Client: The target is the bacterial toxin RelE: MEIITKTQFEKDIKKLKKRRKDFPKLEVILQKLISGEGLEGSYRTHPLVGNWRPCWELHIEPDWLLIYYLDIEADQLILYRSGTHSDLF

The starting nanobody is: EVQLVESGGGVVQPGGSLRLSCAASGFAFGVSRMYWYRQAAGIERELIASIFLNAEPDYVDSVKGRFTISRDNSENTMYLQMNSLRAEDTGLYYCATRPYLRGELLDVWGQGTLVTVSS

Co-folded model of the target and the binder:
Amino acid sequence: MEIITKTQFEKDIKKLKKRRKDFPKLEVILQKLISGEGLEGSYRTHPLVGNWRPCWELHIEPDWLLIYYLDIEADQLILYRSGTHSDLF
Amino acid sequence: EVQLVESGGGVVQPGGSLRLSCAASGFAFGVSRMYWYRQAAGIERELIASIFLNAEPDYVDSVKGRFTISRDNSENTMYLQMNSLRAEDTGLYYCATRPYLRGELLDVWGQGTLVTVSS
């Protein structure tokens, strides 16, 4: 599966590292997405609407989100954004 | 099966350079944090560098400015460029990762590649 990171996602990652976020949590979630395993309900994974379509959102922590799209037909995981609600909306 | 295979070790003089490679297979390389460790005789393995996505890599102080970790996701390969090598850099160098497979975090290590810095 090909991993595609949007430019803004790359900036988000640098910001999260400066904030010293718990990157192991993000690492595990990304690996779960690639493996095709189901995600635990605590992530509250759901599709986004409007201009965010066809992206999905999950919660790494209550106020730490990942916005992504898993394109099964293209065999791609596309990473759009990660950050707090305030960062992203 | 998950595999990591190191290569590029050898004998060099102090001040020399080597580039190590770690070929990876059997897991989601592009989203996994990758690590370099080294082990000198009689000492426990020491983490020296790690890389995750485009985040700034982490290095132990003793190698900062001399070693550079990088990755090529199209070839599932991680690299360690080692410059300005010193006698204390001699040791067995391992790549490592912790893939999440079938509900478990695993610990996966390569076999190691030997680096000898000697005049």

How does it sit?

Consultant: All structures and binding effects here are model predictions, not experimental findings. Numbering runs sequentially along each chain.

In CDR1, A28 touches target I34, and V31 nestles among target I3, L30, Q31 and I34. In CDR2, F52 lies against target F23, L26, E27 and L30, while L53, N54 and A55 meet target F9, E10 and I13, respectively. Target K17 forms a salt bridge with binder D58 and a hydrogen bond with the backbone of binder E56. In CDR3, Y100 rests on target V28 and K32, and its backbone hydrogen-bonds to target Q31.

Client: What does a candidate with the mutations A55F and E104R do? A55 touches target I13, and E104 has no steady contact.

Consultant: Computed binding holds level, so the start remains the working design. F55 spans target F9, E10 and I13, but binder L53 leaves target F9 and binder F52 leaves target F23, so the changes may offset each other.

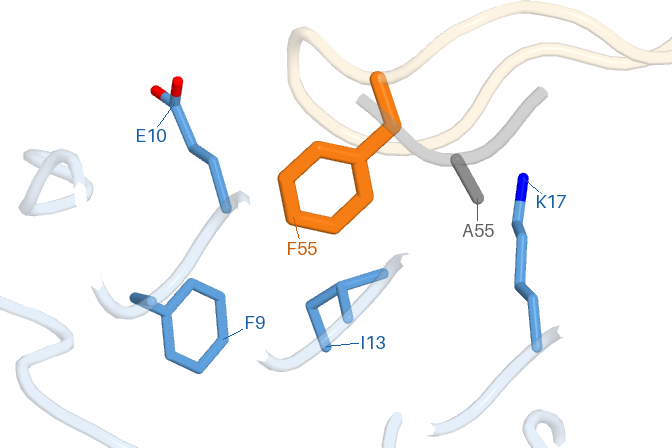
A55F near target F9, E10, I13 and K17, with the old side chain gray, the new one orange and target residues blue. Only one of the repeated predictions is pictured each time, with dashes for its possible hydrogen bonds; the text goes by what most predictions agree on, which may be fewer bonds.

Client: What about D58S, at the salt bridge to target K17?

Consultant: That is a predicted loss, so D58 stays. Serine only grazes the lysine, and the missing charge pairing is the likely cost.

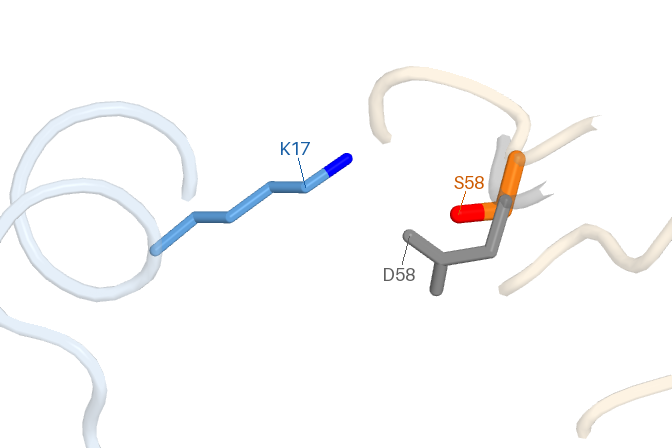
D58S beside target K17.

Client: And F52H with L101R? F52 covers target F23, L26, E27 and L30, while L101 has no regular partner.

Consultant: Computed binding drops sharply, and no reliable pose emerges. The smaller, more polar histidine probably suits that largely hydrophobic patch poorly, though L101R could contribute.

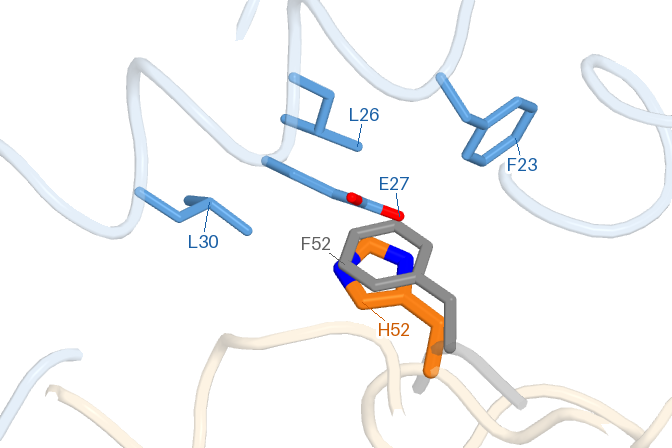
F52H among target F23, L26, E27 and L30.

Client: Suppose A55F, next to target I13, comes with P99A, where proline brushes target Q31.

Consultant: The modelled interaction gets stronger, and both mutations enter the working design. F55 again reaches target F9, E10 and I13, while A99 hardly meets target Q31. Binder N54 hydrogen-bonds to target E10, and the backbone of binder R98 to target Q31. The earlier A55F candidate has the same contacts, so they don't explain the difference.

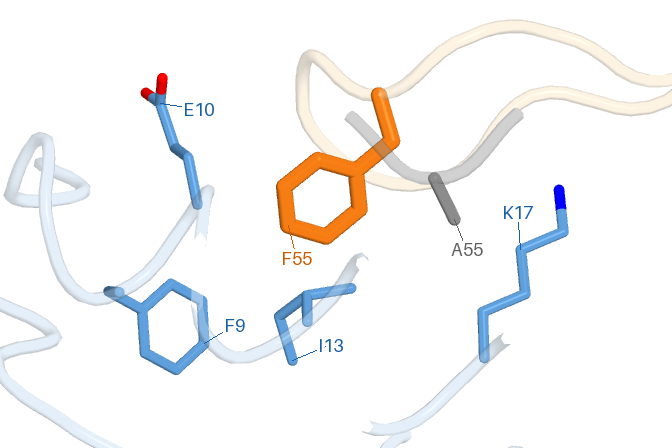
A55F with target F9, E10, I13 and K17.

Client: How about F52W and R102G? F52 now touches target E27 and L30, and R102's backbone hydrogen-bonds to target E37.

Consultant: They bring a predicted gain, and both carry forward. W52 lies against target F23, L26 and E27, and glycine keeps the backbone bond. The larger ring plausibly fills the patch better, but its share can't be separated from glycine's.

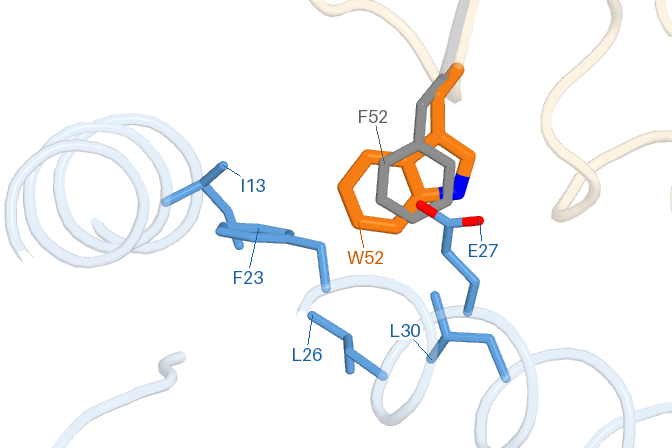
F52W among target I13, F23, L26, E27 and L30.

Client: What happens with S32G and L105R? S32 skims target Q31, and L105 rests on target V28.

Consultant: There is a large predicted loss, with no dependable pose to inspect. Arginine may sit badly against the nonpolar valine, glycine may loosen CDR1, or both.

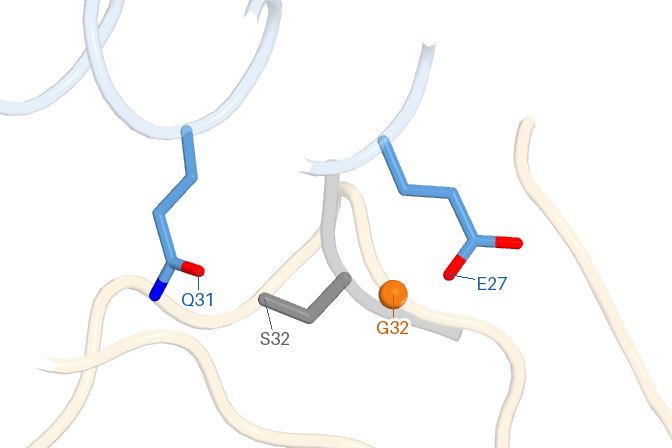
S32G near target E27 and Q31.

Client: And G30P with S32N? The old residues make only faint contact with target I3 and Q31, respectively.

Consultant: Predicted binding is about the same, so neither is kept. P30 settles against target I3 and I34, and N32 against target Q31, while binder N54 moves a hydrogen bond from target E10 to the backbone of target I3. The added packing brings no evident net benefit.

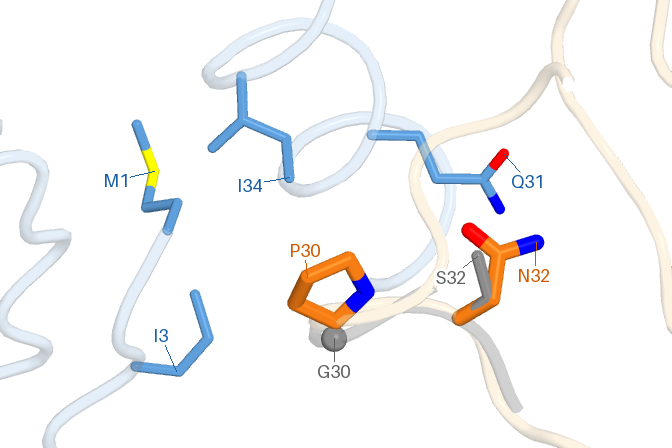
G30P and S32N near target M1, I3, Q31 and I34.

Client: What if A99P restores the proline, where alanine just brushes target Q31?

Consultant: The modelled interaction is essentially unchanged, and A99 stays. Proline makes the same glancing contact. Alanine therefore seems unimportant in this background, which cautions against crediting it alone for the earlier gain.

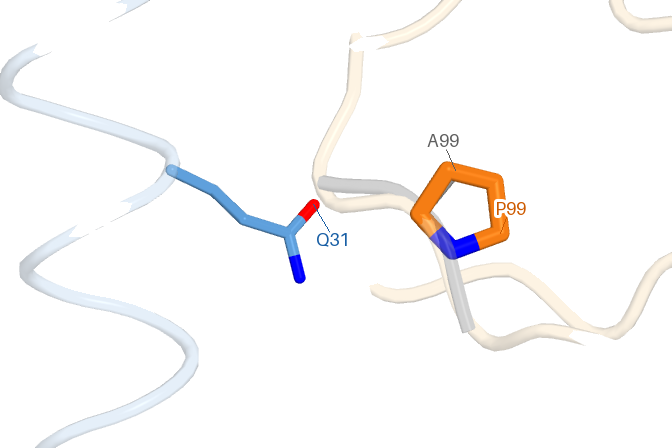
A99P beside target Q31.

Client: What does W52K do to the position facing target F23, L26 and E27?

Consultant: Computed binding goes far down, and the nanobody can't be placed with confidence. Lysine might pair with target E27, but a flexible, charged chain probably can't replace a broad ring against the hydrophobic neighbors.

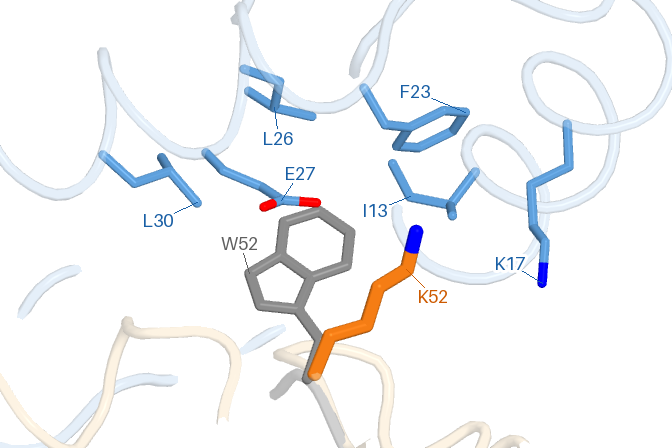
W52K laid onto the earlier design's pose, near target I13, K17, F23, L26, E27 and L30.

Client: Consider V31F with Y100W. V31 touches target I3, L30, Q31 and I34, and Y100 touches target V28, Q31 and K32.

Consultant: The modelled interaction weakens. W100 keeps tyrosine's contacts and hydrogen-bonds to target E37, which loses its bond to binder G102. F31 trades target L30 and Q31 for M1 and L77. It may be too bulky for valine's niche, though neither mutation is seen alone.

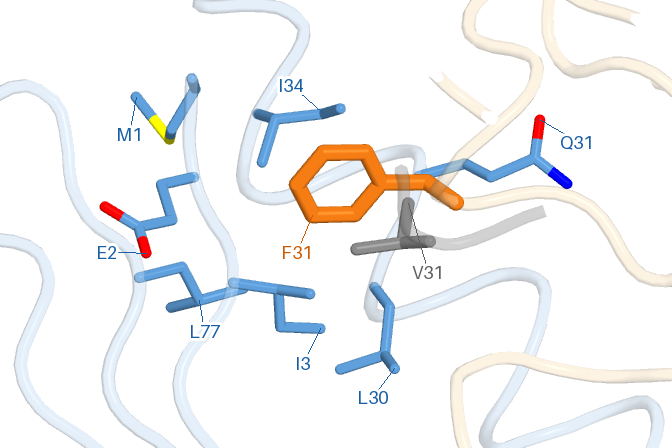
V31F among target M1, E2, I3, L30, Q31, I34 and L77.

Client: And P57T, at a CDR2 position with no steady target contact?

Consultant: Computed binding goes up, and T57 joins the working design. Threonine has no steady contact either, but binder E56 and D58 both pick up salt bridges to target K17, and F55 reaches target T5. Binder N54 loses hydrogen bonds to target T5 and E10, as does G102 to target E37. Replacing proline probably lets the loop resettle its neighboring side chains.

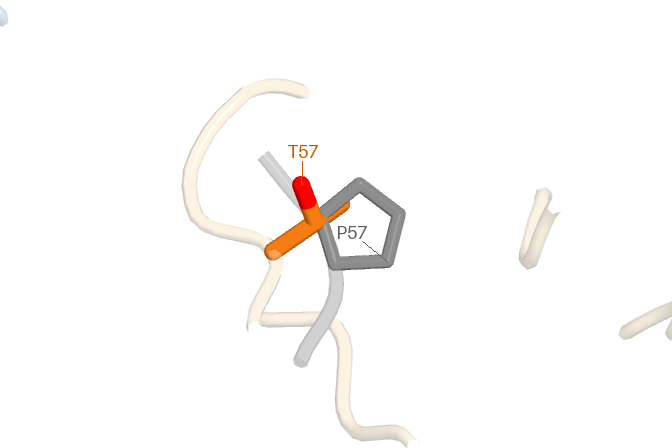
P57T, with no target residue close enough to draw.

Client: What about A99S and Y100R? A99 grazes target Q31, and Y100 lies across target V28, Q31 and K32.

Consultant: This candidate shows a predicted loss. S99 has no steady contact. R100 forms a salt bridge with target E37 but puts its positive charge near target K32, and binder R98 loses its bond to target Q31. Repulsion and the missing ring may outweigh the new bridge, with serine's part unresolved.

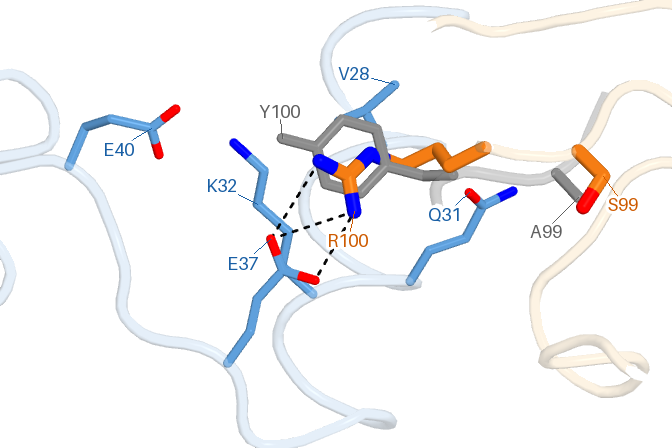
Y100R and A99S near target V28, Q31, K32, E37 and E40.

Client: How does A28D fare, where alanine touches target I34?

Consultant: Computed binding goes down. Aspartate still meets that isoleucine, but the bond from binder R98 to target Q31 disappears. Holding a charge against a hydrophobic side chain is probably costly.

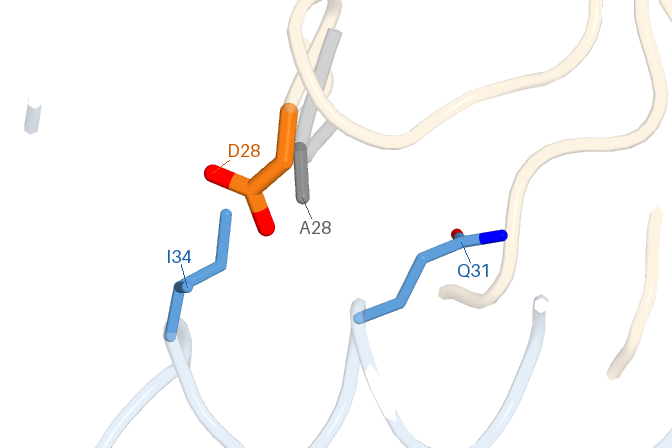
A28D beside target Q31 and I34.

Client: And R98L with L105F? R98 makes that backbone bond to target Q31, and L105 touches target V28.

Consultant: Together they weaken the modelled interaction. L98 loses steady contact, although binder S32 gains a hydrogen bond to target Q31, and F105 stays on target V28. Either mutation could be responsible.

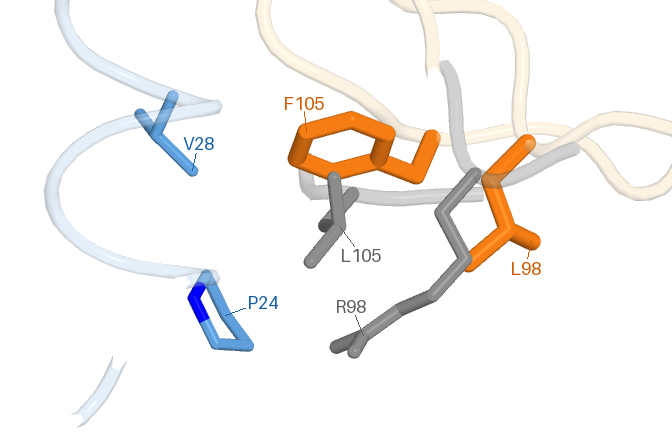
L105F and R98L near target P24 and V28.

Client: What about A99V and G102R, at positions that only skim target Q31 and E37, respectively?

Consultant: There is no appreciable predicted change, so the working design stands. Both contacts remain marginal, suggesting that these side chains contribute little.

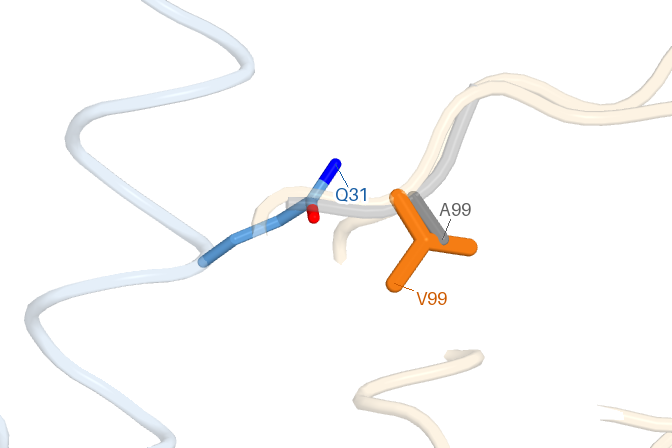
A99V beside target Q31.

Client: Suppose A28P replaces the alanine against target I34.

Consultant: Computed binding stays about level, and A28 is retained. Proline touches both target Q31 and I34. Alongside the aspartate result, this suggests the spot accepts compact, nonpolar residues.

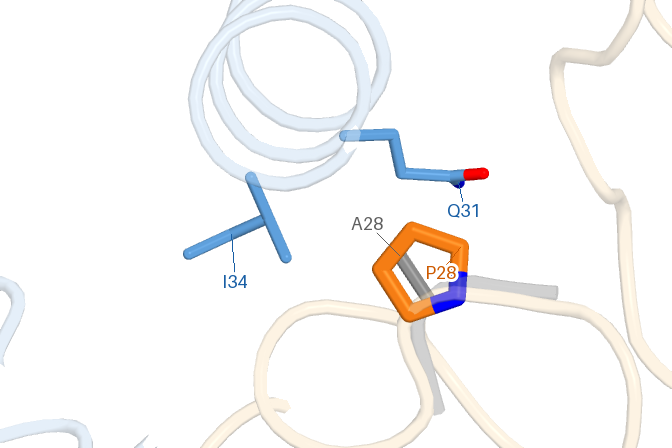
A28P beside target Q31 and I34.

Client: What do F55A and Y100L do together? F55 covers target T5, F9, E10 and I13, and Y100 covers target V28, Q31 and K32.

Consultant: The modelled interaction gets much weaker. A55 has no steady contact, and L100 loses target V28 while keeping the other contacts and the backbone bond. Removing both rings likely sacrifices too much packing, though the cost can't be divided between them.

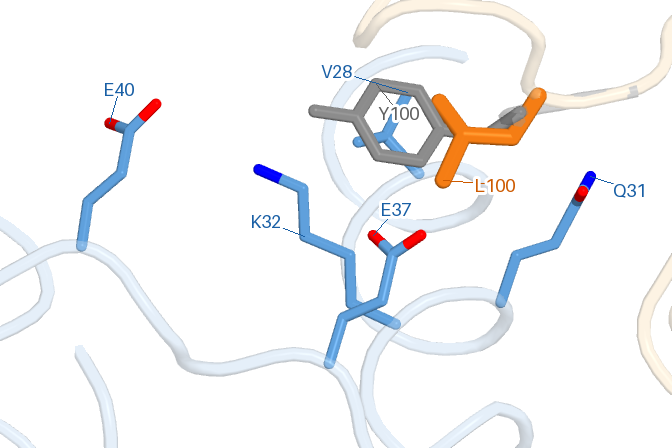
Y100L near target V28, Q31, K32, E37 and E40.

Client: And L105F alone, at the contact with target V28?

Consultant: It gives a predicted loss. F105 still touches the valine, but binder R98 loses its backbone bond to target Q31, perhaps because the ring shifts CDR3. This mutation could thus account for the loss when paired with R98L.

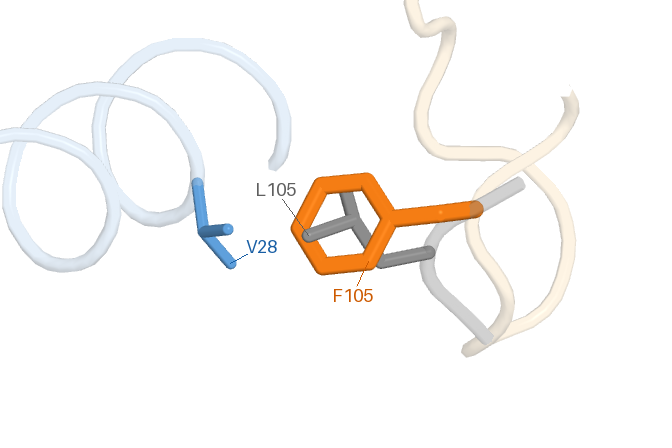
L105F beside target V28.

Client: What does G30N do, where glycine lightly touches target I3?

Consultant: Predicted binding hardly moves, so G30 stays. Asparagine lies against target I3 and hydrogen-bonds to the backbone of target M1. As with proline, extra contact here seems to add little.

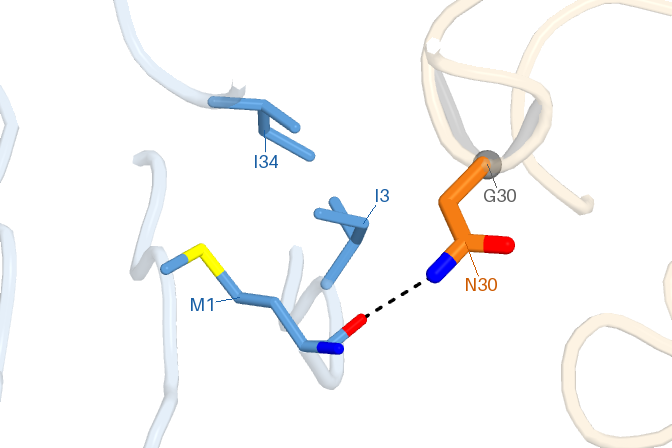
G30N near target M1, I3 and I34.

Client: Which design comes out best overall?

Consultant: The one carrying F52W, A55F, P57T, P99A and R102G: EVQLVESGGGVVQPGGSLRLSCAASGFAFGVSRMYWYRQAAGIERELIASIWLNFETDYVDSVKGRFTISRDNSENTMYLQMNSLRAEDTGLYYCATRAYLGGELLDVWGQGTLVTVSS

It shows a large predicted gain over the start, with a confidently modelled interface.

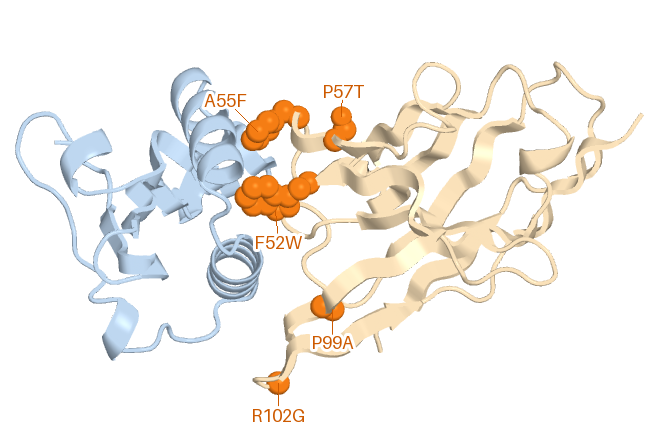
The final complex, with the target pale blue, the binder pale orange and side chains that differ from the start as orange spheres.

Client: What does this target want from a binder?

Consultant: The predictions favor three aromatic side chains spread over RelE's helices. W52 covers target I13, F23, L26, E27 and L30; F55 covers target T5, F9, E10 and I13; and Y100 covers target V28, Q31 and K32. The evidence is most direct at binder position 52, since the other two change only in paired mutations.

Around them, the predictions favor modest nonpolar residues: A28 and V31 by target I34, and L105 on target V28. Binder L53 also meets target F9 and L79, though it is never varied.

On the polar side, acidic E56 and D58 pair with target K17, apparently helped by threonine in place of proline at binder position 57. Binder R33 pairs with target E27, and the backbones of R98 and Y100 hydrogen-bond to target Q31. Binder positions 30, 99 and 102 appear fairly tolerant.

In the binder, the predictions disfavor lysine at 52, aspartate at 28, serine at 58 and phenylalanine at 105. Paired mutations also cast doubt on extra bulk at 31, histidine at 52, glycine at 32 and arginine at 100 or 105.